The target is an Armadillo repeat-containing domain-containing protein from a eukaryote.

Target sequence: MTSAKVVLQVFENYQKSRVGFVQTVAELATKPQNIEALQSAGVMQLLRPLLLDNVPSIQQSAAIALGRLANYNDDLAEAVVNNEILPQLVYSLRHAYHFS

Starting minibinder: DKEDKEEFIEKLLEKIEKYLKEVEDEEDEEEDEDDEEEIRKKRRKRRRAAIKVIKLAIRIFELMIELEKEQ

Predicted starting complex, target first:
Amino acid sequence: MTSAKVVLQVFENYQKSRVGFVQTVAELATKPQNIEALQSAGVMQLLRPLLLDNVPSIQQSAAIALGRLANYNDDLAEAVVNNEILPQLVYSLRHAYHFS
Amino acid sequence: DKEDKEEFIEKLLEKIEKYLKEVEDEEDEEEDEDDEEEIRKKRRKRRRAAIKVIKLAIRIFELMIELEKEQ
């Protein structure tokens, strides 16, 4: 196996982990007992870069996770407002829609 | 129809930007407020607007994904 194939495999594993992470967080956030654990793990900081991802399905899953967290916990909703997540999300939406 | 989805996405983007401005305006108004009950009311209004931004973003991403499938 060439080193190029090994590098490609590592990259593919990273991409699967990113997808799996955001889907798992979104699913866990459907249940209130999981939200405290997600908050303690610092999930907002981990979701923020995924909102700026260039893959729309990853952005959508991250947005779903954030919406569920913000909708069930006032402290998390306040964190969404205070961390400039929303302006960056809107900017990303404008520029992700760049095909013509 | 692809052109209809693109037009709808633009309308949603305009709406999302309106709610984002509302979040920013309520933050500015809170800075001048001394009444704790009014401060809590403005924070709740900001949080509700922020949730609307997130819901609209989810809808826009859904339409973008559908457009990619319709190529």
């Amino acid at each position: 196996m060439t080193s190029a194939k090994v590098v490609l495999q590592v990259f593919e594993n990273y991409q699967k982990s990113r997808v799996g992470f955001v889907q798992t967080v979104a699913e866990l956030a459907t249940k209130p007992q999981n939200i405290e654990a997600l908050q303690s793990a610092g999930v907002m900081q981990l979701l923020r870069p995924l909102l700026l991802d260039n893959v729309p399905s990853i952005q959508q899953s991250a947005a779903i996770a954030l919406g569920r967290l913000a909708n069930y916990n006032d402290d998390l909703a306040e964190a969404v407002v205070n961390n400039e997540i929303l302006p960056q999300l809107v900017y990303s939406l404008r520029h992700a829609y760049h095909f013509s | 129809d692809k052109e209809d989805k693109e037009e709808f996405i633009e309308k949603l983007l305009e709406k999302i930007e309106k709610y984002l401005k509302e979040v920013e305006d309520e933050e500015d108004e809170e800075e001048d407020e001394d009444d704790e009950e009014e401060i809590r009311k403005k924070r709740r209004k900001r949080r509700r607007a922020a949730i609307k931004v997130i819901k609209l973003a989810i809808r826009i991403f859904e339409l973008m994904i559908e457009l990619e499938k319709e190529q």

All structures and binding effects here, however plausible, are computed predictions and not measurements.

In round 1, the binder swap Leu20→Phe likely makes a tighter binder than the starting design. Both side chains, on the binder's first helix, rest against target Leu86, Pro87 and Val90. The larger ring probably covers this nonpolar patch more fully, and binder Val23 now reaches target Leu86 too. The variant becomes the parent sequence, the best so far and the base for the next swap.

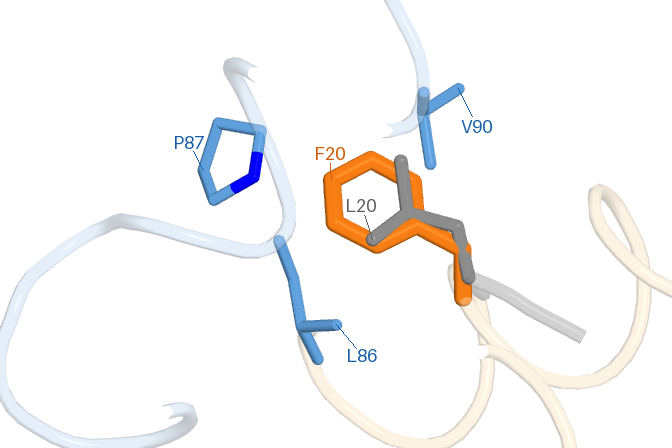
Leu20→Phe beside target Leu86, Pro87 and Val90, with the old side chain in gray, the new one in orange and target residues in blue. Here and below, any dashes link polar atoms that lie close in one sampled model; only those that persist from model to model count as bonds in the text.

Round 2, Ile51→Lys, is a predicted improvement on the parent sequence. On the binder's second helix, isoleucine only grazes target Ala77, whereas lysine lies against target Ala70. Its long, flexible chain may suit this spot by offering nonpolar contact while keeping its charge in water. Lys51 is carried forward.

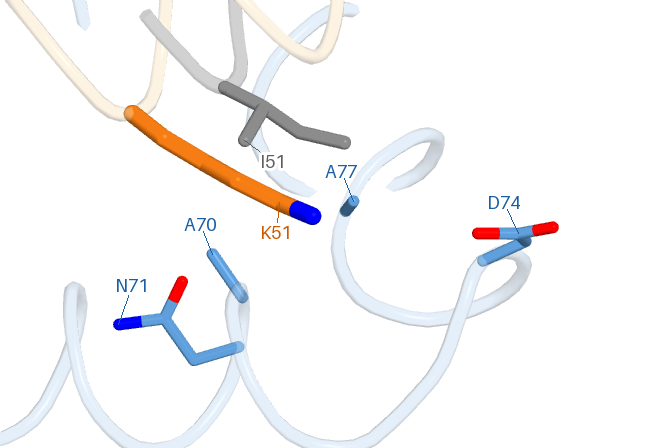
Ile51→Lys with target Ala70, Asn71, Asp74 and Ala77.

In round 3, the Glu6→Val/Arg46→Gln/Val53→Leu/Ile65→Leu variant's predicted affinity falls sharply. No reliable binding arrangement emerges, so only the old contacts offer clues. Binder Arg46 forms a salt bridge with target Glu78, which neutral glutamine cannot, while binder Val53 sits on target Leu86 and binder Ile65 on target Pro56, Ser57 and Gln60. No single swap can be blamed, and all are dropped.

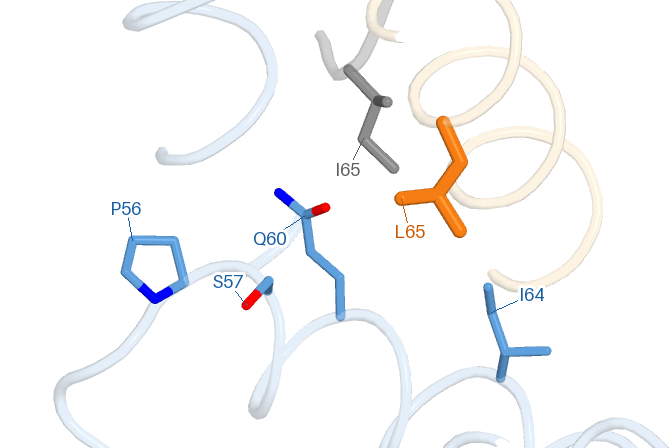
Ile65→Leu with target Pro56, Ser57, Gln60 and Ile64.

In round 4, Glu62→Arg likely leaves the binder neither tighter nor looser than the parent sequence. Either side chain merely brushes target Gln60, which may be why reversing the charge matters so little. Glu62 stays.

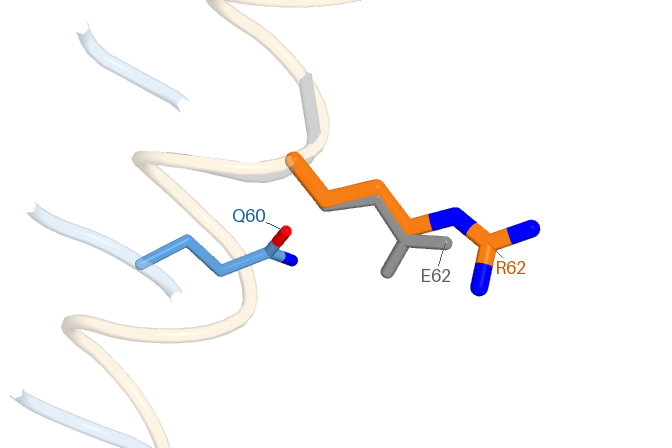
Glu62→Arg near target Gln60.

Round 5, Phe20→Arg/Val53→Gln/Ile58→Lys/Met64→Trp, is a large predicted regression. The binder docks differently: Arg20 and Gln53 meet target Asn83, Lys58 pairs with target Asp74, and Trp64 lies on target Gln60, Ala63, Ser92 and Leu93. The new polar contacts apparently cannot replace the nonpolar ones that binder Phe20 and Val53 made with target Leu86, and binder Ile58 with target Ala63 and Ile64. The set is discarded.

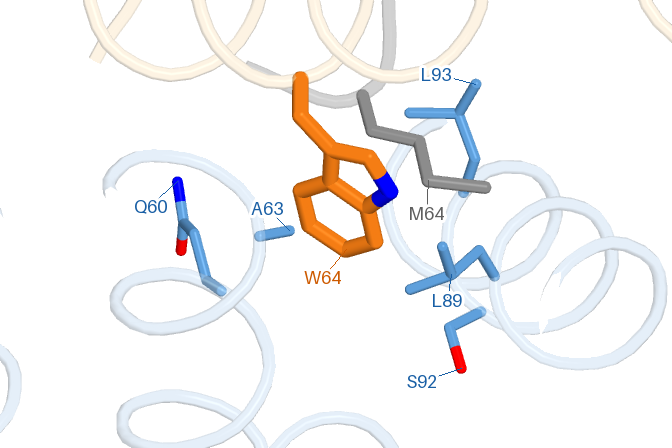
Met64→Trp, with the old binder laid onto the new pose, beside target Gln60, Ala63, Ser92 and Leu93.

In round 6, the Ile54→Leu variant's predicted affinity decreases. Leucine keeps the contact with target Gly67 but trades target Leu86 for Leu66, and binder Ile58 loses its backbone hydrogen bond to target Gln60. The two isomers branch at different carbons, so shape is the probable cause. The parent sequence keeps Ile54.

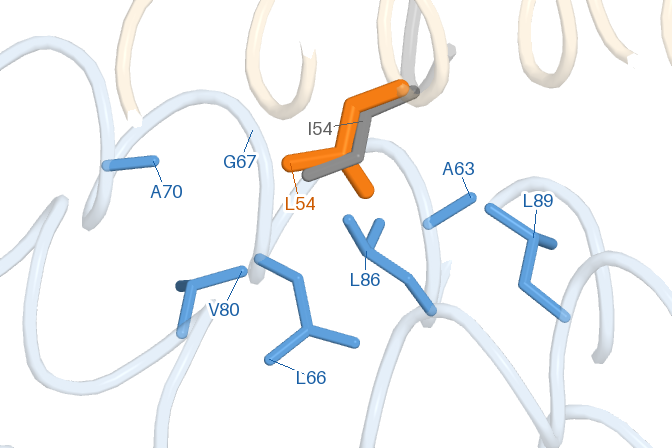
Ile54→Leu among target Leu66, Gly67, Leu86 and Leu89.

In round 7, Val53→Ala likely makes a much looser binder than the parent sequence. Valine presses on target Leu86, but alanine hardly reaches it, and neighboring binder Ile54 loses that contact as well. Removing two methyl groups seems to leave a gap in the nonpolar core of the interface. Val53 stays.

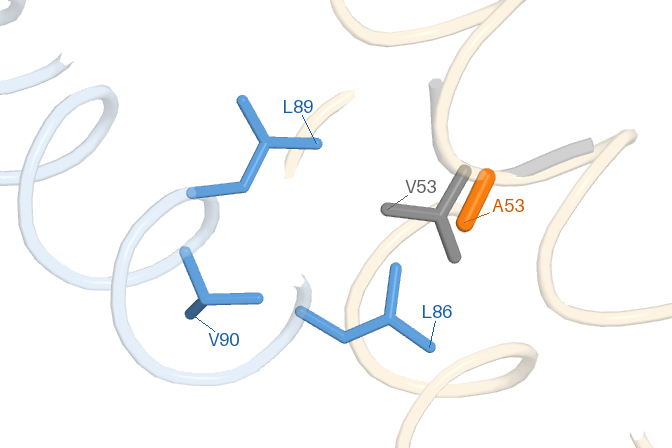
Val53→Ala facing target Leu86, Leu89 and Val90.

Round 8, Glu17→Asp, is a predicted regression from the parent sequence. Both acids form a salt bridge from the first helix to target Arg94. Elsewhere some contacts appear and others vanish, including the hydrogen bond from binder Ile58 to target Gln60. The shorter side chain may nudge the binder, but the contacts give no clear explanation. Glu17 is retained.

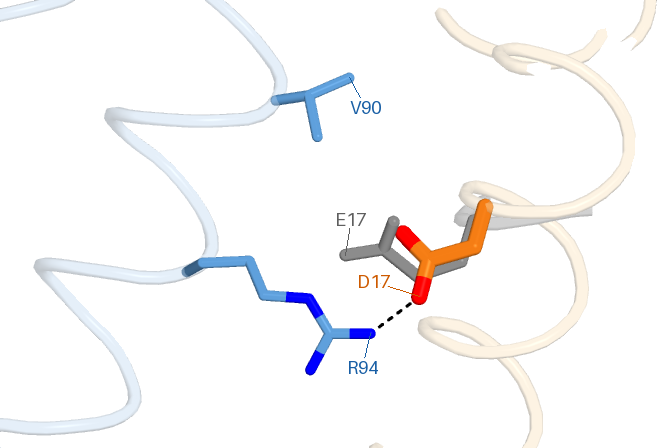
Glu17→Asp with target Val90 and Arg94.

In round 9, the Glu10→Lys/Arg43→Lys/Arg47→Glu/Ile65→Gln variant's predicted affinity drops steeply. Binder Arg47 had salt bridges to target Asp74 and Glu78, and its replacement puts a negative charge beside Glu78. Binder Lys43 gains a bridge to Glu78, but binder Arg46 loses its own, Gln65 makes only glancing contact, and the binder shifts. Repulsion is a plausible contributor, though it is not tested alone. None of the swaps is kept.

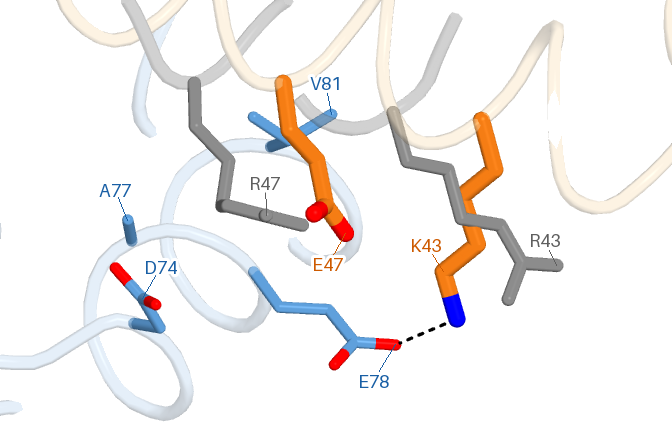
Arg47→Glu and Arg43→Lys with target Asp74, Ala77, Glu78 and Val81.

In round 10, Arg43→Tyr/Lys51→Ala/Ile54→Ala/Ile65→Val likely loosens binding greatly. The complex has no dependable predicted arrangement. Three swaps shorten side chains that touch the target: Lys51 at target Ala70, Ile54 at target Gly67 and Leu86, and Ile65 around target Pro56. Together they may remove too much contact surface. The parent sequence stands.

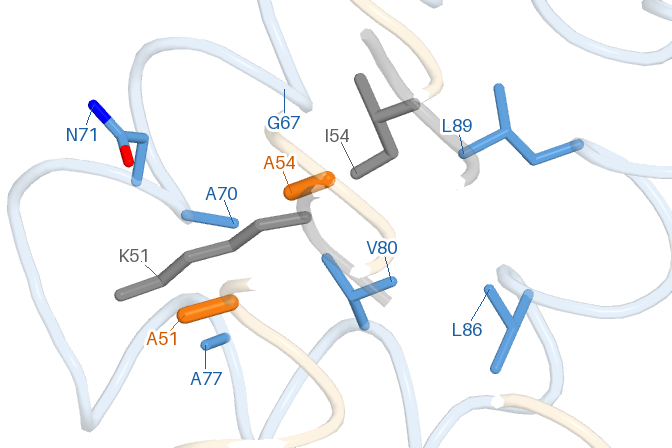
Ile54→Ala and Lys51→Ala with target Gly67, Ala70, Leu86 and Leu89.

Round 11, Ile54→Leu/Leu56→Tyr/Phe61→Lys/Met64→Arg, is a predicted improvement. Like the phenylalanine before it, binder Lys61 lies along target Gln59, Gln60 and Leu93, but it adds hydrogen bonds to target Gln59 and Ser92. Binder Arg64 gives up methionine's contacts with target Ala96 and Tyr97 and hydrogen bonds to the backbone of target Leu93. Long chains with polar tips plausibly suit this partly polar surface.

Binder Leu54 now touches target Leu89 as well as Leu66 and Gly67, while position 56 makes no lasting contact before or after. Leu54 alone was unfavorable in round 6, so it either depends on its companions or is outweighed by them. No one swap can take the credit, and all four enter the parent sequence.

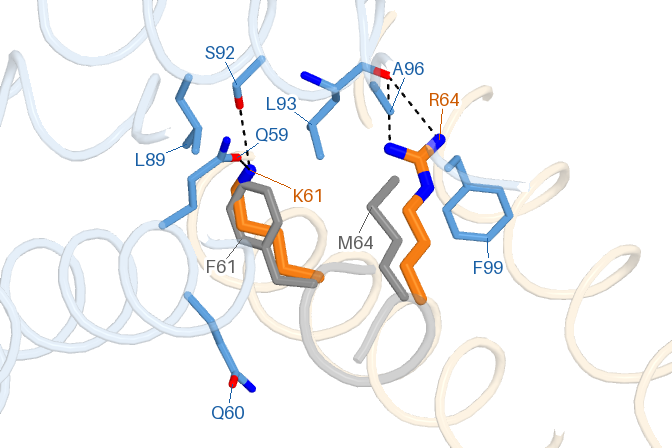
Phe61→Lys and Met64→Arg with target Gln59, Gln60, Ser92, Leu93 and Ala96.

In round 12, the Arg43→His variant's predicted affinity is essentially maintained. Both residues only skim target Glu78, so this second-helix position seems peripheral. Arg43 stays.

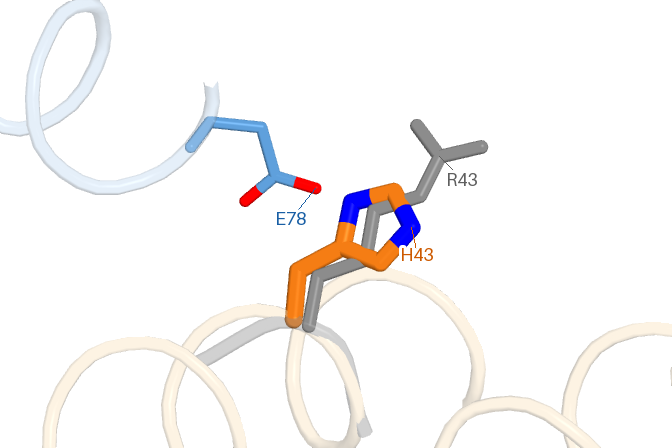
Arg43→His near target Glu78.

In round 13, Glu68→Leu likely binds about as tightly as the parent sequence. Leucine settles against target Pro56, which glutamate only grazes, and binder Arg64 picks up target Tyr97. Extra nonpolar contact at the end of the helix apparently adds little, and the swap is not adopted.

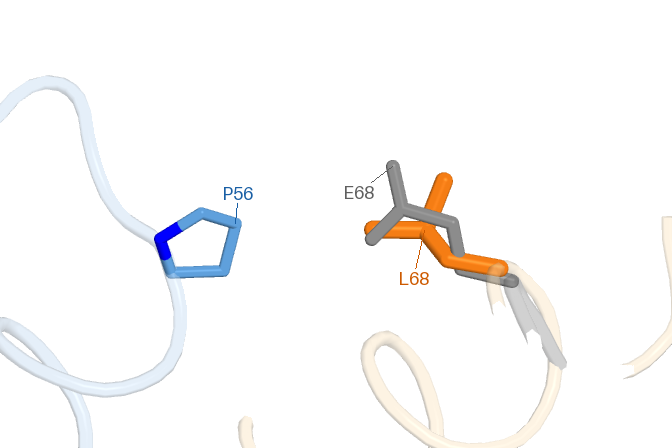
Glu68→Leu beside target Pro56.

Round 14, Arg47→Tyr/Leu54→Arg/Lys61→Arg/Glu62→Asn, is a severe predicted regression. No trustworthy complex results. Tyrosine cannot make binder Arg47's salt bridges to target Asp74 and Glu78, and Arg54 brings a charge to a position that faced target Leu66 and Leu89. Either could be costly, as could altering binder Lys61. All four are dropped.

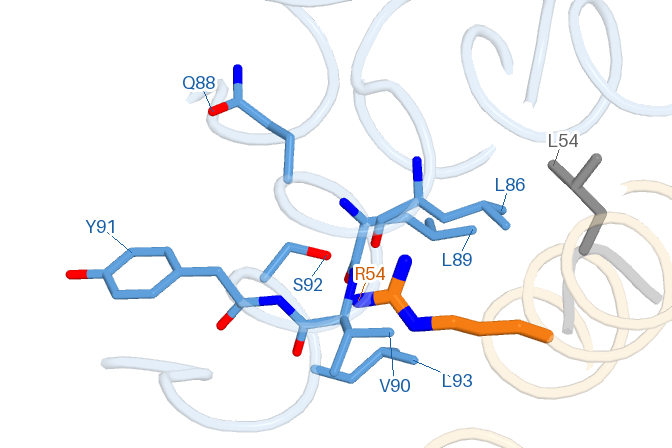
Leu54→Arg, with the variant laid onto the earlier design's pose, near target Leu86, Leu89, Val90 and Leu93.

In round 15, the Glu17→Asp/Lys55→Phe/Glu62→Thr/Lys69→Asp variant's predicted affinity holds about level. Binder Asp17 keeps the salt bridge to target Arg94, binder Thr62 gains a hydrogen bond to target Gln60, and positions 55 and 69 remain without stable contact. The cost of Asp17 seen in round 8 may be offset here, or absent in this background. The parent sequence is unchanged.

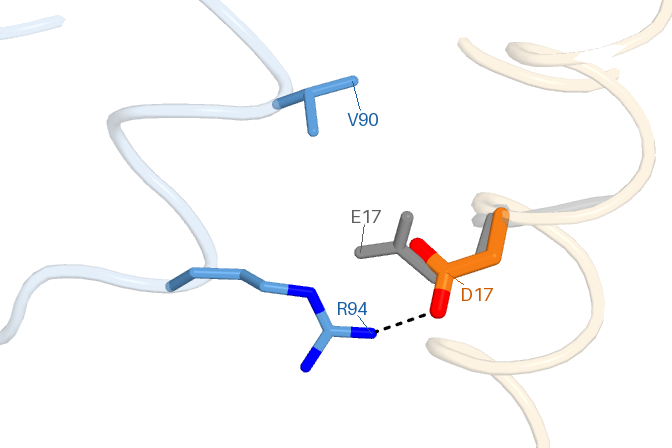
Glu17→Asp beside target Val90 and Arg94.

In round 16, Leu54→Lys likely makes a far looser binder. Leucine nestles against target Leu66, Gly67 and Leu89, whereas the lysine variant finds no convincing docked position. This single swap suggests that burying a charge here is expensive, consistent with the variant carrying Arg54. Leu54 stays.

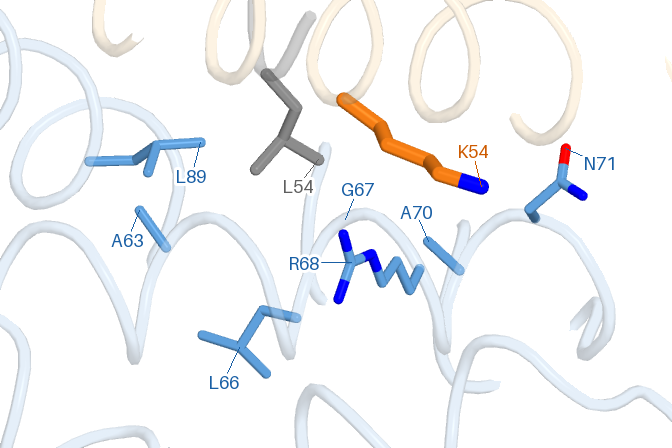
Leu54→Lys among target Leu66, Gly67, Ala70 and Leu89.

Round 17, Lys61→Arg, is a predicted regression from the parent sequence. Arginine keeps the hydrogen bond to target Ser92 but loses the one to target Gln59, and binder Ile65 lifts off target Pro56 and Ser57. With the charge unchanged, the bulkier tip probably fits less well. Lys61 is retained.

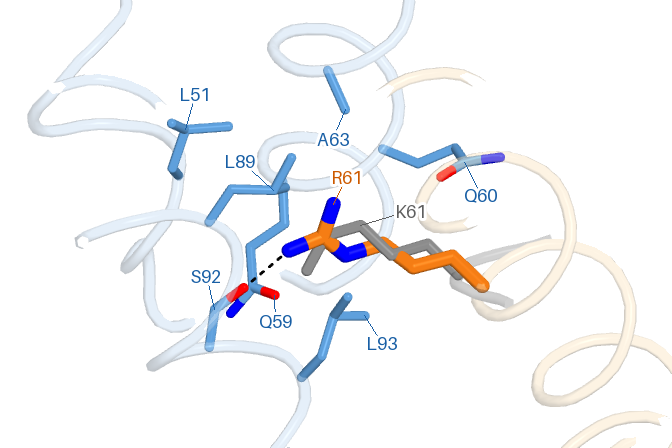
Lys61→Arg with target Gln59, Gln60, Ser92 and Leu93.

The best design overall is the one from round 11, carrying Leu20→Phe/Ile51→Lys/Ile54→Leu/Leu56→Tyr/Phe61→Lys/Met64→Arg. It is predicted to bind far better than the starting design, with a confidently modelled interface.

Final sequence: DKEDKEEFIEKLLEKIEKYFKEVEDEEDEEEDEDDEEEIRKKRRKRRRAAKKVLKYAIRIKELRIELEKEQ

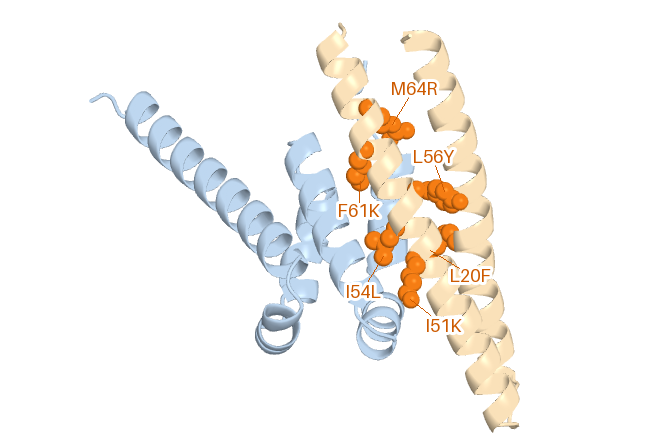
The whole final complex, with the target in pale blue, the binder in pale orange and side chains that differ from the start as orange spheres.

The predictions favor a nonpolar core over target Leu66, Gly67, Leu86, Pro87, Leu89 and Val90. On the binder, that means phenylalanine at 20, valine at 53 and an aliphatic residue at 54, where the choice between isoleucine and leucine may depend on the neighbors. Binder Ile58 and Ile65 extend the contact toward target Ala63, Ile64 and Pro56, though neither is tested alone.

Around this core, the favored design matches charges and hydrogen bond partners. Binder Arg46 and Arg47 face target Glu78, Arg47 also reaches target Asp74, and binder Glu17 meets target Arg94. Lysine is preferred to isoleucine at binder position 51 and to arginine at 61, where it bonds to target Gln59 and Ser92, while binder Arg64 engages the backbone of target Leu93. The tested changes at binder positions 43, 62 and 68 offer little. The predictions argue against shrinking Val53, placing a positive charge at 54 and, less directly, putting an acid at 47.